Substitutions in an antibody Fv against flagellar protein FliS

The target was flagellar protein FliS from an unclassified Hydrogenobaculum.

Target sequence: MYQNLKDSYVENMLFSANPLQLIIIAYDKAIEFMELAIEAIDAGLDNIDNLIKKCEYITKATEAVAILHDSLNFEKGGQVAKDLSNFYRVILEGLLIANQKNDKELLQNMIMMLSGVKQAWEELERREYGSKSVATEKAAPAV

Starting Fv, numbered sequentially along each chain: VH: QVQLQQSGTELVMPGASVKMSCKASGYTLTNHDMHWVKQRPGQGLEWIGSIKPKDGSTSHNEKFKGKATLTVDESSSTAYMQLSSLTSEDSAVYFCSRYRLSSKSLDYWGQGTSVTVSS VL: DIVLTQSPAILSVSPGERVSFSCRASQNIGFSLHWYQQRTNESPRLIIKYYNRLESGIPSRFSGSGSGTDFTLSINSVESEDIADYYCQQVLELPYTFGGGTKLELK

Co-folded model of the target and the binder:
């Protein structure tokens, strides 16, 4: 998966502004909301406020991953886009299950999976946009 | 409210070992890695290493391998660092800090443990 | 190891002035740089994540910019509570490293 991010997906994104920052931010938000969901579970779901927080955080994580999934360009992304689509669908299904079962272990596993893929995006950003000033940033395209 | 409470000041002899503690409250210790940072008087910050409390695995700055040993006790929500074979170079303030994976940042810090190695 | 060089070592300013802190990396670190504030006799406090993302609870007078090897922290109107040491940290690769720090003081 990580090597495939380099080939066709990069070529499509380099035609556009620096969309890698927006992708990385979406990963960060998904991971952060999963972390907060875990904390809400640990605080005790007998408390209705914690139950509401857990559901809200998992929903927000789901929204972030859904945006990543819906932004894929299969026409230009080829196999990389297909691999990412499968990855995001696994995460989205896992978030549904984790929310239903209050499964902290599943949330932790998905955080690790997202963090691993995020690292590949960060490496790509470093190579392609590392010297870019704020003044040269452009609007992010669909990914 | 997240707090990291560190053990008190240590005055120790050269060649000895010291074990300091970092008690976490306001969150579940195993949800976040714990990082340790050294600060010598009048100098900057130096990353020592980290521990994943969930499985006890560690990562060290090569400079501190063999010097610093990181452990956790989940039942007491406490992380520990032991410094061995102390020299005057080890006289410093040592911080524990909670690691946030989403930003790779240290978002909460203990108050520091001061170690003075008598010469 | 990635070396971070902060300059100047000391900044002396009057309240209300704009100030900028420089951090230069020994290699391209992309955007993987954080800023910490440490007041006298206190622990460090995270203020900026990933070069320009303000940590929750940090005043908007703080801002960050840069990329690659050159990064800047700015305070657009210094207040007395901002008197502290400021450190950059790279998080691209282990071992994570900090800059040597810049001390902000009042004239």
């Amino acid at each position: 998966m990580y090597q495939n991010l380099k080939d066709s997906y990069v070529e499509n994104m380099l035609f556009s502004a620096n969309p890698l920052q927006l992708i990385i931010i979406a990963y960060d938000k998904a991971i952060e909301f999963m972390e907060l969901a875990i904390e809400a579970i640990d605080a005790g779901l007998d408390n209705i406020d914690n139950l509401i927080k857990k559901c809200e955080y998992i929903t927000k994580a789901t929204e972030a991953v859904a945006i990543l999934h819906d932004s894929l360009n299969f026409e230009k992304g080829g196999q990389v886009a297909k691999d990412l689509s499968n990855f995001y669908r696994v995460i989205l299904e896992g978030l549904l299950i984790a929310n239903q079962k209050n499964d902290k272990e599943l949330l932790q596993n998905m955080i690790m999976m997202l963090s691993g893929v995020k690292q590949a995006w960060e490496e790509l950003e470093r190579r392609e946009y590392g010297s870019k000033s704020v003044a040269t940033e452009k609007a992010a395209p669909a990914v | 409210q997240v707090q990291l409470q560190q053990s008190g000041t240590e005055l120790v002899m050269p060649g000895a070992s010291v074990k300091m503690s970092c008690k976490a409250s306001g969150y579940t210790l195993t949800n976040h890695d714990m990082h340790w940072v050294k600060q010598r008087p009048g100098q900057g910050l130096e990353w020592i290493g980290s521990i994943k409390p969930k499985d006890g695995s560690t990562s060290h700055n090569e400079k501190f391998k063999g010097k610093a040993t990181l452990t956790v006790d989940e039942s007491s929500s406490t992380a520990y660092m032991q410094l061995s074979s102390l020299t005057s170079e080890d006289s410093a303030v040592y911080f524990c800090s909670r690691y946030r994976l989403s930003s790779k940042s240290l978002d909460y810090w203990g108050q520091g443990t001061s170690v003075t190695v008598s010469s | 190891d990635i070396v971070l060089t902060q300059s100047p070592a000391i900044l002396s300013v009057s309240p209300g002035e704009r100030v900028s802190f420089s951090c230069r990396a020994s290699q391209n670190i992309g955007f993987s740089l954080h800023w910490y504030q440490q007041r006298t006799n206190e622990s460090p406090r995270l203020i900026i994540k990933y070069y320009n993302r303000l940590e929750s609870g940090i005043p908007s007078r703080f801002s960050g910019s840069g990329s690659g090897t050159d990064f800047t922290l700015s305070i657009n109107s210094v207040e007395s509570e901002d008197i502290a040491d400021y450190y950059c940290q790279q998080v691209l690769e282990l071992p994570y490293t900090f800059g040597g720090g810049t001390k902000l003081e009042l004239k």

All structures and binding effects described here were computed rather than measured, so however plausible, they remain predictions.

The first candidate, heavy Asn31Asp with light Asn52Ser, greatly underperformed the starting design in silico. Heavy Asn31, in CDR-H1, had hydrogen-bonded to target Asp42, while light Asn52 had no stable contact. The candidate could not be placed reliably on the target. Repulsion between the new aspartate and Asp42 was a possible cause, though neither substitution was tested alone.

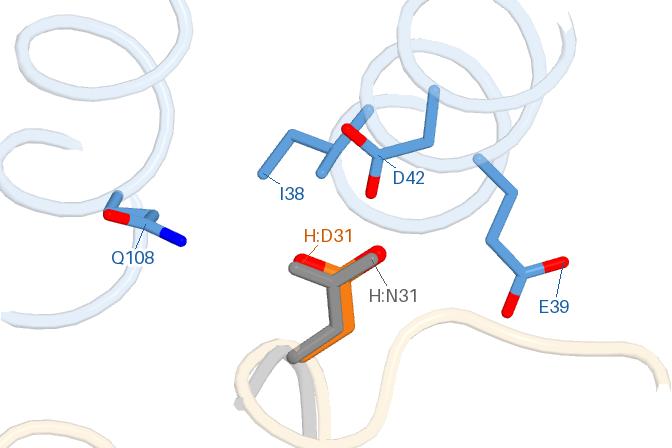
Heavy Asn31Asp overlaid on the earlier pose near target Asp42 and Gln108, with the old side chain gray, the new one orange and target residues blue. The close-ups each come from a single predicted structure, whose polar contacts are dashed; the description keeps to bonds found in a majority of the models.

With light Asn28Asp/Tyr50Trp, computed binding fell sharply. Light Asn28, in CDR-L1, had hydrogen-bonded to the backbone of target Arg126, and light Tyr50, in CDR-L2, to target Lys118 and Glu122. No trustworthy binding arrangement emerged. Aspartate lacks asparagine's side-chain hydrogen-bond donor, and tryptophan is bulkier than tyrosine and has no hydroxyl, so either could have been responsible.

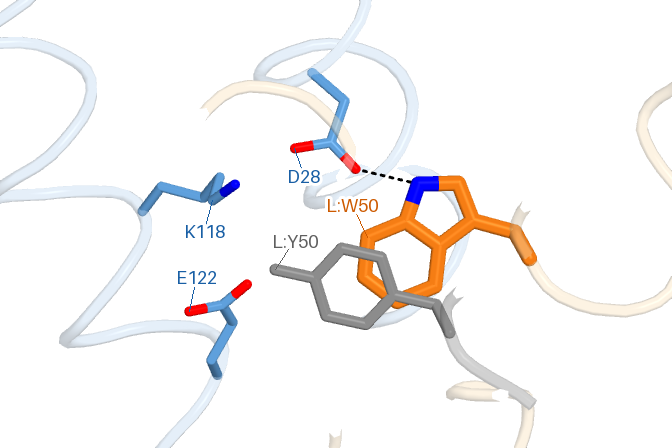
Light Tyr50Trp beside target Asp28, Lys118 and Glu122.

Heavy His32Glu with light Gly30Tyr was predicted to be severely damaging. Heavy His32 had hydrogen-bonded to target Glu39, and light Gly30 had grazed target Arg126 and Gly130. The candidate's position on the target was uncertain. Glutamate may have repelled Glu39, or a ring may not have fitted where glycine sat.

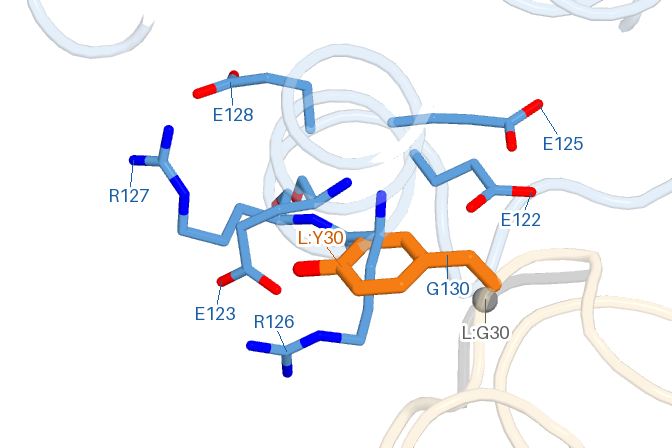
Light Gly30Tyr overlaid on the earlier pose near target Glu122, Arg126 and Gly130.

Heavy Leu101Ile raised computed binding and became the current lead. At this CDR-H3 position, leucine had rested against target Ser115, whereas isoleucine reached Met112 as well. Branching closer to the backbone apparently suited this partly hydrophobic stretch of helix, enough to offset losing the hydrogen bond from heavy His32 to target Glu39.

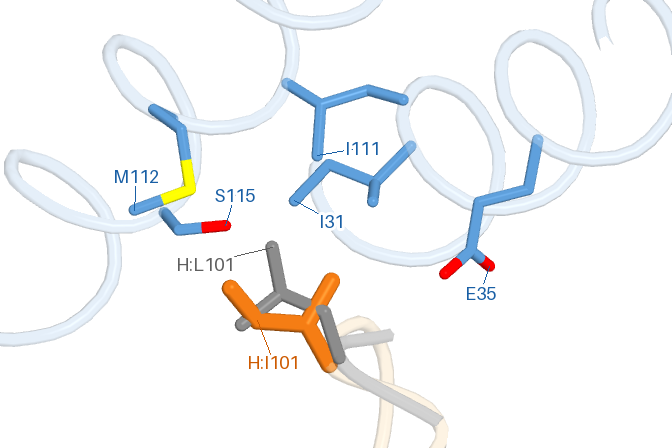
Heavy Leu101Ile beside target Ile111, Met112 and Ser115.

Heavy Asn31Ser/Ile101Leu with light Gly30Ser fell far short of the current lead in silico. The binder shifted, and heavy Ser31 only brushed target Gln108, where asparagine had hydrogen-bonded to both it and Asp42. The restored leucine gave up target Met112. New hydrogen bonds, from its backbone to target Glu35 and from light Ser30 to target Gln21, evidently did not compensate.

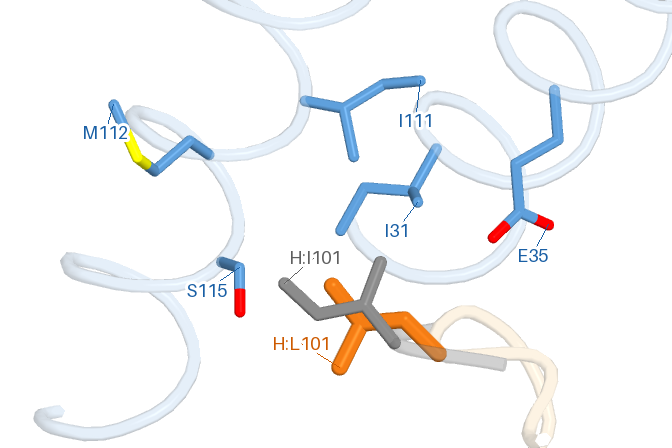
Heavy Ile101Leu beside target Glu35, Met112 and Ser115.

Computed binding went down with heavy Leu106Met and light Gly30Lys/Glu55Ala. Heavy position 106 and light position 55 made no lasting target contact before or after, and light Lys30 just reached target Gln21. The binder moved, gaining a salt bridge from heavy Arg100 to target Glu39 but losing the hydrogen bonds from heavy Thr28 and Asn31 to target Asp42. The cost may therefore have been indirect.

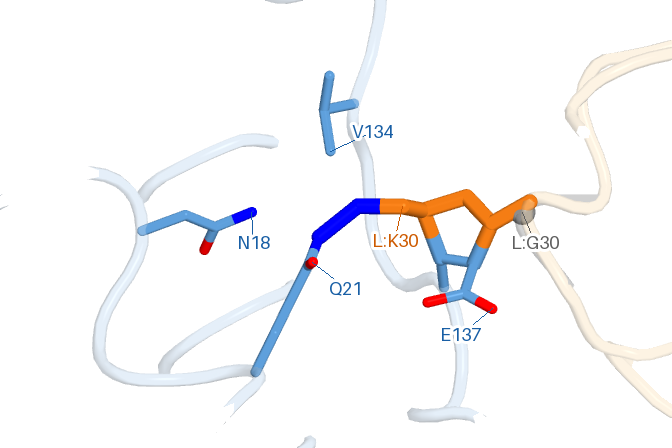
Light Gly30Lys near target Asn18 and Gln21, with the old binder overlaid on the new pose.

On its own, heavy His32Phe was predicted to be highly damaging. Histidine had made only glancing contact with target Glu35 and Glu39. Phenylalanine lay against Glu39, and CDR-H3 gained a salt bridge to that residue and backbone hydrogen bonds to Glu35. These gains did not explain the result, a reminder that more contacts need not mean a better design.

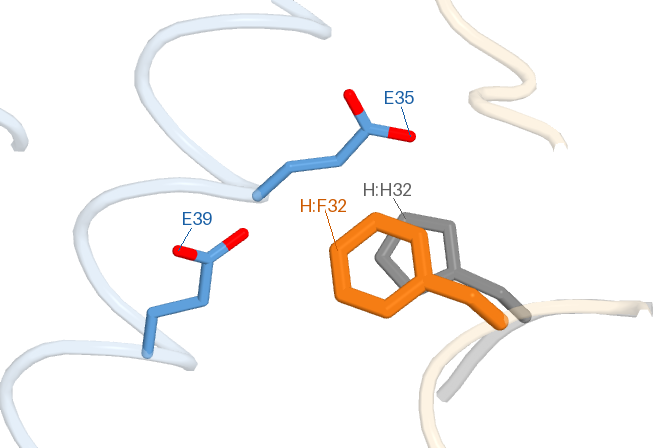
Heavy His32Phe beside target Glu35 and Glu39.

Light Ser32Lys outperformed the current lead in silico and replaced it. This CDR-L1 serine had no consistent target contact, but the long, positive lysine formed salt bridges with target Glu122 and Glu125. Complementing this acidic patch probably drove the gain. The binder also shifted, bringing heavy Arg100 against target Glu35 and Glu39, while heavy Asn31 lost its hydrogen bond to target Asp42.

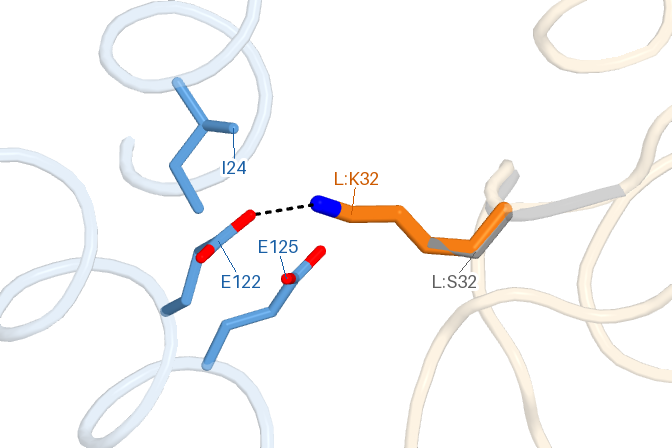
Light Ser32Lys near target Glu122 and Glu125, with the old binder overlaid on the new pose.

Heavy Asn31Ser/His32Phe/Lys104Glu was predicted to be advantageous, and all three substitutions entered the current lead. Heavy Asn31 had leaned on target Gln108. In the shifted complex, serine hydrogen-bonded to target Asp42 and Lys104, and through its backbone to Gln108. Heavy Phe32 sat against target Glu35 and Glu39, where histidine had scarcely made contact.

Heavy Glu104, in CDR-H3, looked unfavorable, since it exchanged a salt bridge with target Glu122 for a nearby like charge. Light Lys32 also lost its bridge to target Glu125. The better-connected CDR-H1 may have outweighed these costs, but no single substitution could be credited. Both the serine and the phenylalanine had appeared in poorer candidates, so their value seemed to depend on context.

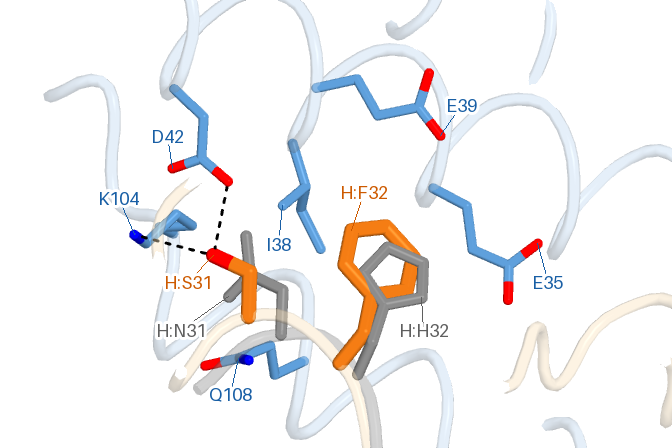
Heavy Asn31Ser/His32Phe near target Glu35, Glu39, Asp42, Lys104 and Gln108, with the old binder overlaid on the new pose.

Heavy Ser31Tyr with light Leu92Asn sent computed binding steeply down. Tyrosine spread over target Ile38, Lys104, Glu105 and Gln108 and hydrogen-bonded to Glu105, but lacked serine's hydrogen bonds. Light Asn92, in CDR-L3, hardly met target Arg126, against which leucine had packed. The binder shifted and light Arg53 lost its salt bridge to target Asp28, perhaps because the large ring displaced the interface.

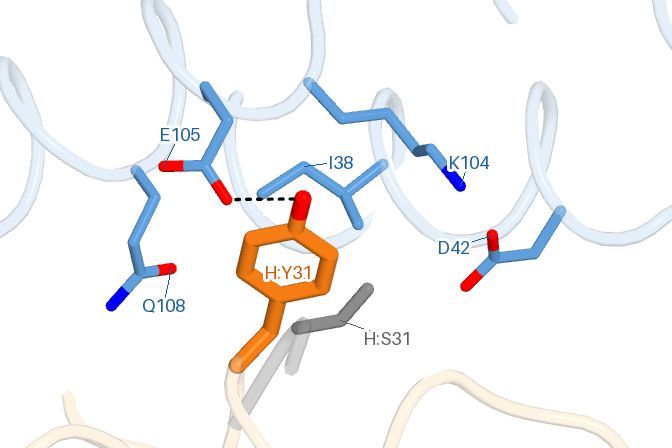
Heavy Ser31Tyr beside target Ile38, Asp42, Lys104, Glu105 and Gln108.

The candidate carrying heavy Thr30Ile/Ser31Asp and light Tyr50Phe underperformed in silico. Heavy Ile30 lost the backbone hydrogen bond that threonine had made to target Gln108. Heavy Asp31 formed a salt bridge with target Lys104 but put a negative charge near Asp42, serine's former partner. Light Phe50, lacking the hydroxyl, lost the hydrogen bond to target Lys118. Any of these could have contributed.

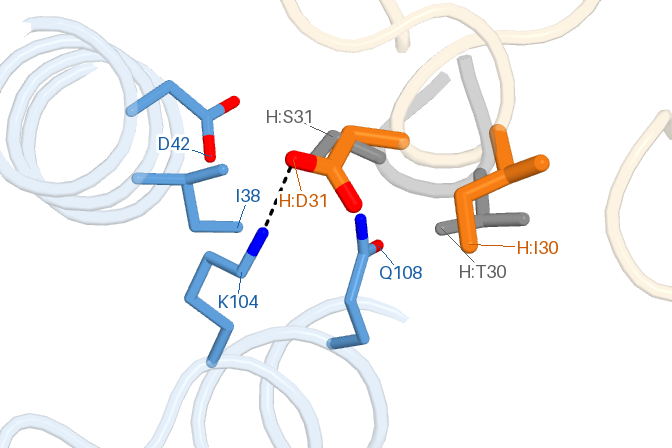
Heavy Thr30Ile/Ser31Asp beside target Asp42, Lys104 and Gln108.

Light Leu92Asn alone was predicted to be tolerated, leaving computed binding about level and the current lead in place. Asparagine hydrogen-bonded to target Arg126 where leucine had packed, apparently an even trade, as arginine offers both a polar tip and a hydrocarbon stem. This pointed to heavy Ser31Tyr as the main liability in the earlier pairing.

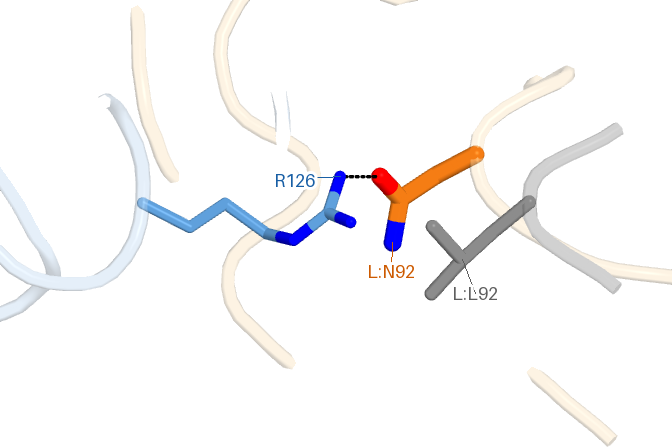
Light Leu92Asn beside target Arg126.

A large drop in computed binding followed heavy Phe32Tyr/Arg100Ile/Asp107Val. Heavy Arg100 had formed salt bridges with target Glu35 and Glu39, which isoleucine could not replace. Heavy Tyr32 hydrogen-bonded to the Glu35 backbone but no longer packed against Glu39, and heavy Ser31 lost its bonds to target Asp42 and Lys104. Heavy Val107 removed a like charge near Glu39, but that relief was presumably outweighed.

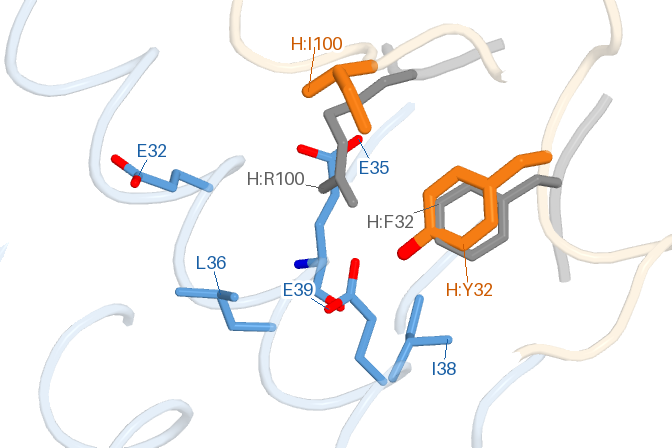
Heavy Phe32Tyr/Arg100Ile beside target Glu35 and Glu39.

Heavy Tyr27Gln with light Leu92Phe outperformed the current lead in silico, and both were kept. Heavy Gln27, in CDR-H1, settled against target Asp42, which tyrosine had only skimmed. Light Phe92 packed against target Arg126 as leucine had, possibly adding a cation–π attraction. Either could have supplied the gain, which came although heavy Phe32 lost its packing against target Glu35 and Glu39.

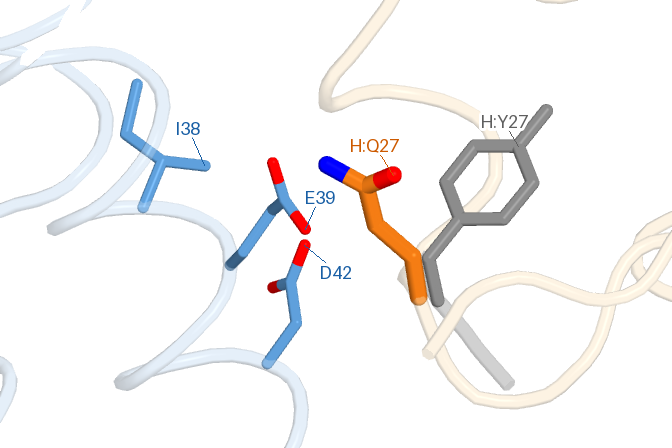
Heavy Tyr27Gln beside target Ile38, Glu39 and Asp42.

Heavy Ile101Val/Ser102Ile with light Lys49Leu was predicted to be very damaging. In the current lead, heavy Ile101 packed against target Ile31 and Ile111, heavy Ser102 hydrogen-bonded to target Glu35, and the framework residue light Lys49 formed a salt bridge with target Glu32. No dependable placement was found. Shortening the isoleucine, removing the hydroxyl or removing the charge could each have mattered.

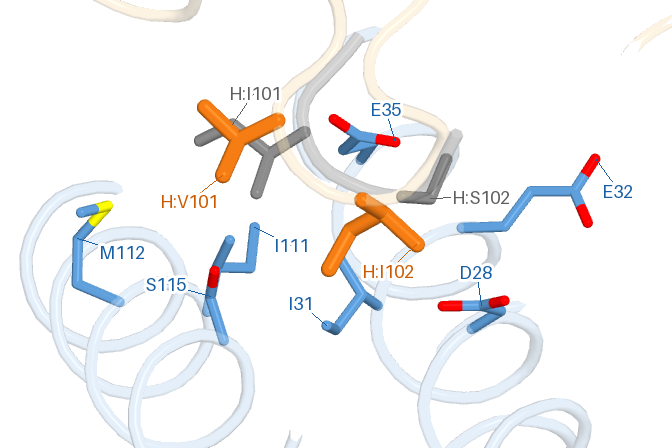
Heavy Ile101Val/Ser102Ile overlaid on the earlier pose near target Ile31, Glu32, Glu35 and Ile111.

Computed binding went far down with heavy Ser31Thr/Arg100Thr/Ser102Tyr, and the model could not settle on a complex. Heavy Ser31 had bonded to target Asp42 and Lys104, heavy Arg100 had paired with target Glu39, and heavy Ser102 had nestled against target Ile31, Glu32 and Glu35. Lost charge complementarity and crowding at the serine sites were both plausible causes.

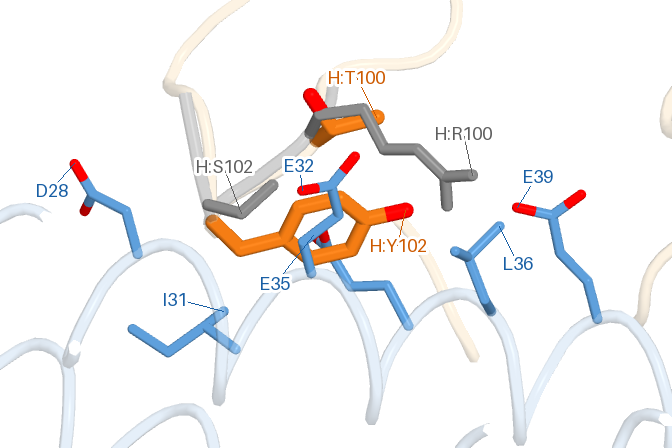
Heavy Arg100Thr/Ser102Tyr overlaid on the earlier pose near target Ile31, Glu32, Glu35 and Glu39.

Heavy Lys54Leu/Asp107Thr with light Phe31Leu underperformed by a wide margin in silico. Heavy Lys54, in CDR-H2, had loosely approached target Glu105, Gln108 and Asn109, whereas leucine made no stable contact, and heavy position 107 stayed clear of the target. Light Leu31 lay against target Gln21 instead of phenylalanine's partner, Glu122. Heavy Thr28 and Thr30 also lost their hydrogen bonds to target Asp42 and Gln108, respectively, which may have contributed.

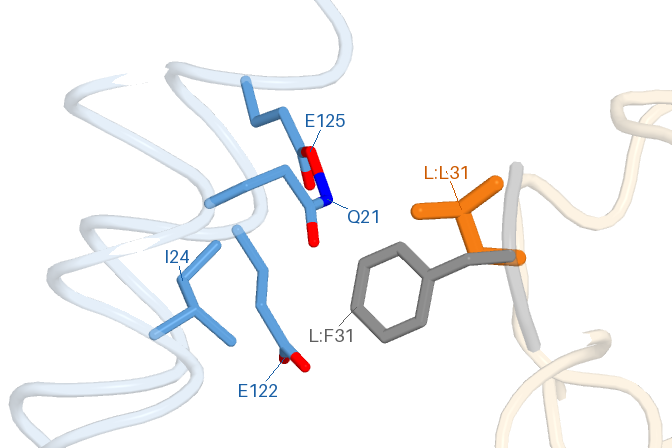
Light Phe31Leu beside target Gln21, Ile24, Glu122 and Glu125.

The best design overall carried heavy Tyr27Gln/Asn31Ser/His32Phe/Leu101Ile/Lys104Glu and light Ser32Lys/Leu92Phe. It far outperformed the start in silico, and its interface was modelled with confidence.

Final Fv: VH: QVQLQQSGTELVMPGASVKMSCKASGQTLTSFDMHWVKQRPGQGLEWIGSIKPKDGSTSHNEKFKGKATLTVDESSSTAYMQLSSLTSEDSAVYFCSRYRISSESLDYWGQGTSVTVSS VL: DIVLTQSPAILSVSPGERVSFSCRASQNIGFKLHWYQQRTNESPRLIIKYYNRLESGIPSRFSGSGSGTDFTLSINSVESEDIADYYCQQVFELPYTFGGGTKLELK

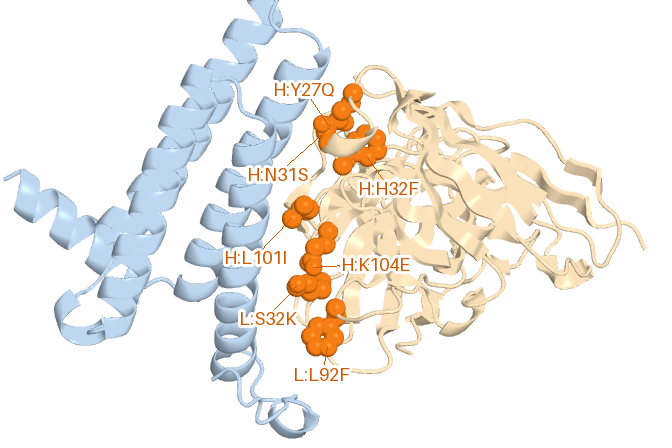
The whole final complex, with the target pale blue, the binder pale orange and side chains that differ from the start as orange spheres.

On this largely acidic helical surface, the predictions favored well-placed positive side chains: heavy Arg98 and Arg100 at target Glu39, light Lys49 at target Glu32, light Arg53 at target Asp28 and light Lys32 at target Glu122. They favored isoleucine at heavy position 101, against target Ile31 and Ile111, followed by a small serine bonding to target Glu35. Polar heavy residues Gln27, Thr28, Thr30 and Ser31 suited the region around target Asp42, Lys104 and Gln108. Light Tyr50 supplied a hydroxyl for target Lys118, light Phe31 covered target Glu122, and light position 92 accepted leucine, asparagine or phenylalanine against target Arg126. Only heavy Ile101 and light Lys32 were shown to improve computed binding as single substitutions.

The predictions disfavored candidates with bulk at heavy positions 31 or 102, acids at heavy positions 31 or 32, or no arginine at heavy position 100, although these changes always came in combinations. Charge matching was not an absolute rule, since heavy Glu104 remained near target Glu122. Heavy Phe32 was favored only alongside heavy Ser31 and Glu104, and should not be assumed to help alone.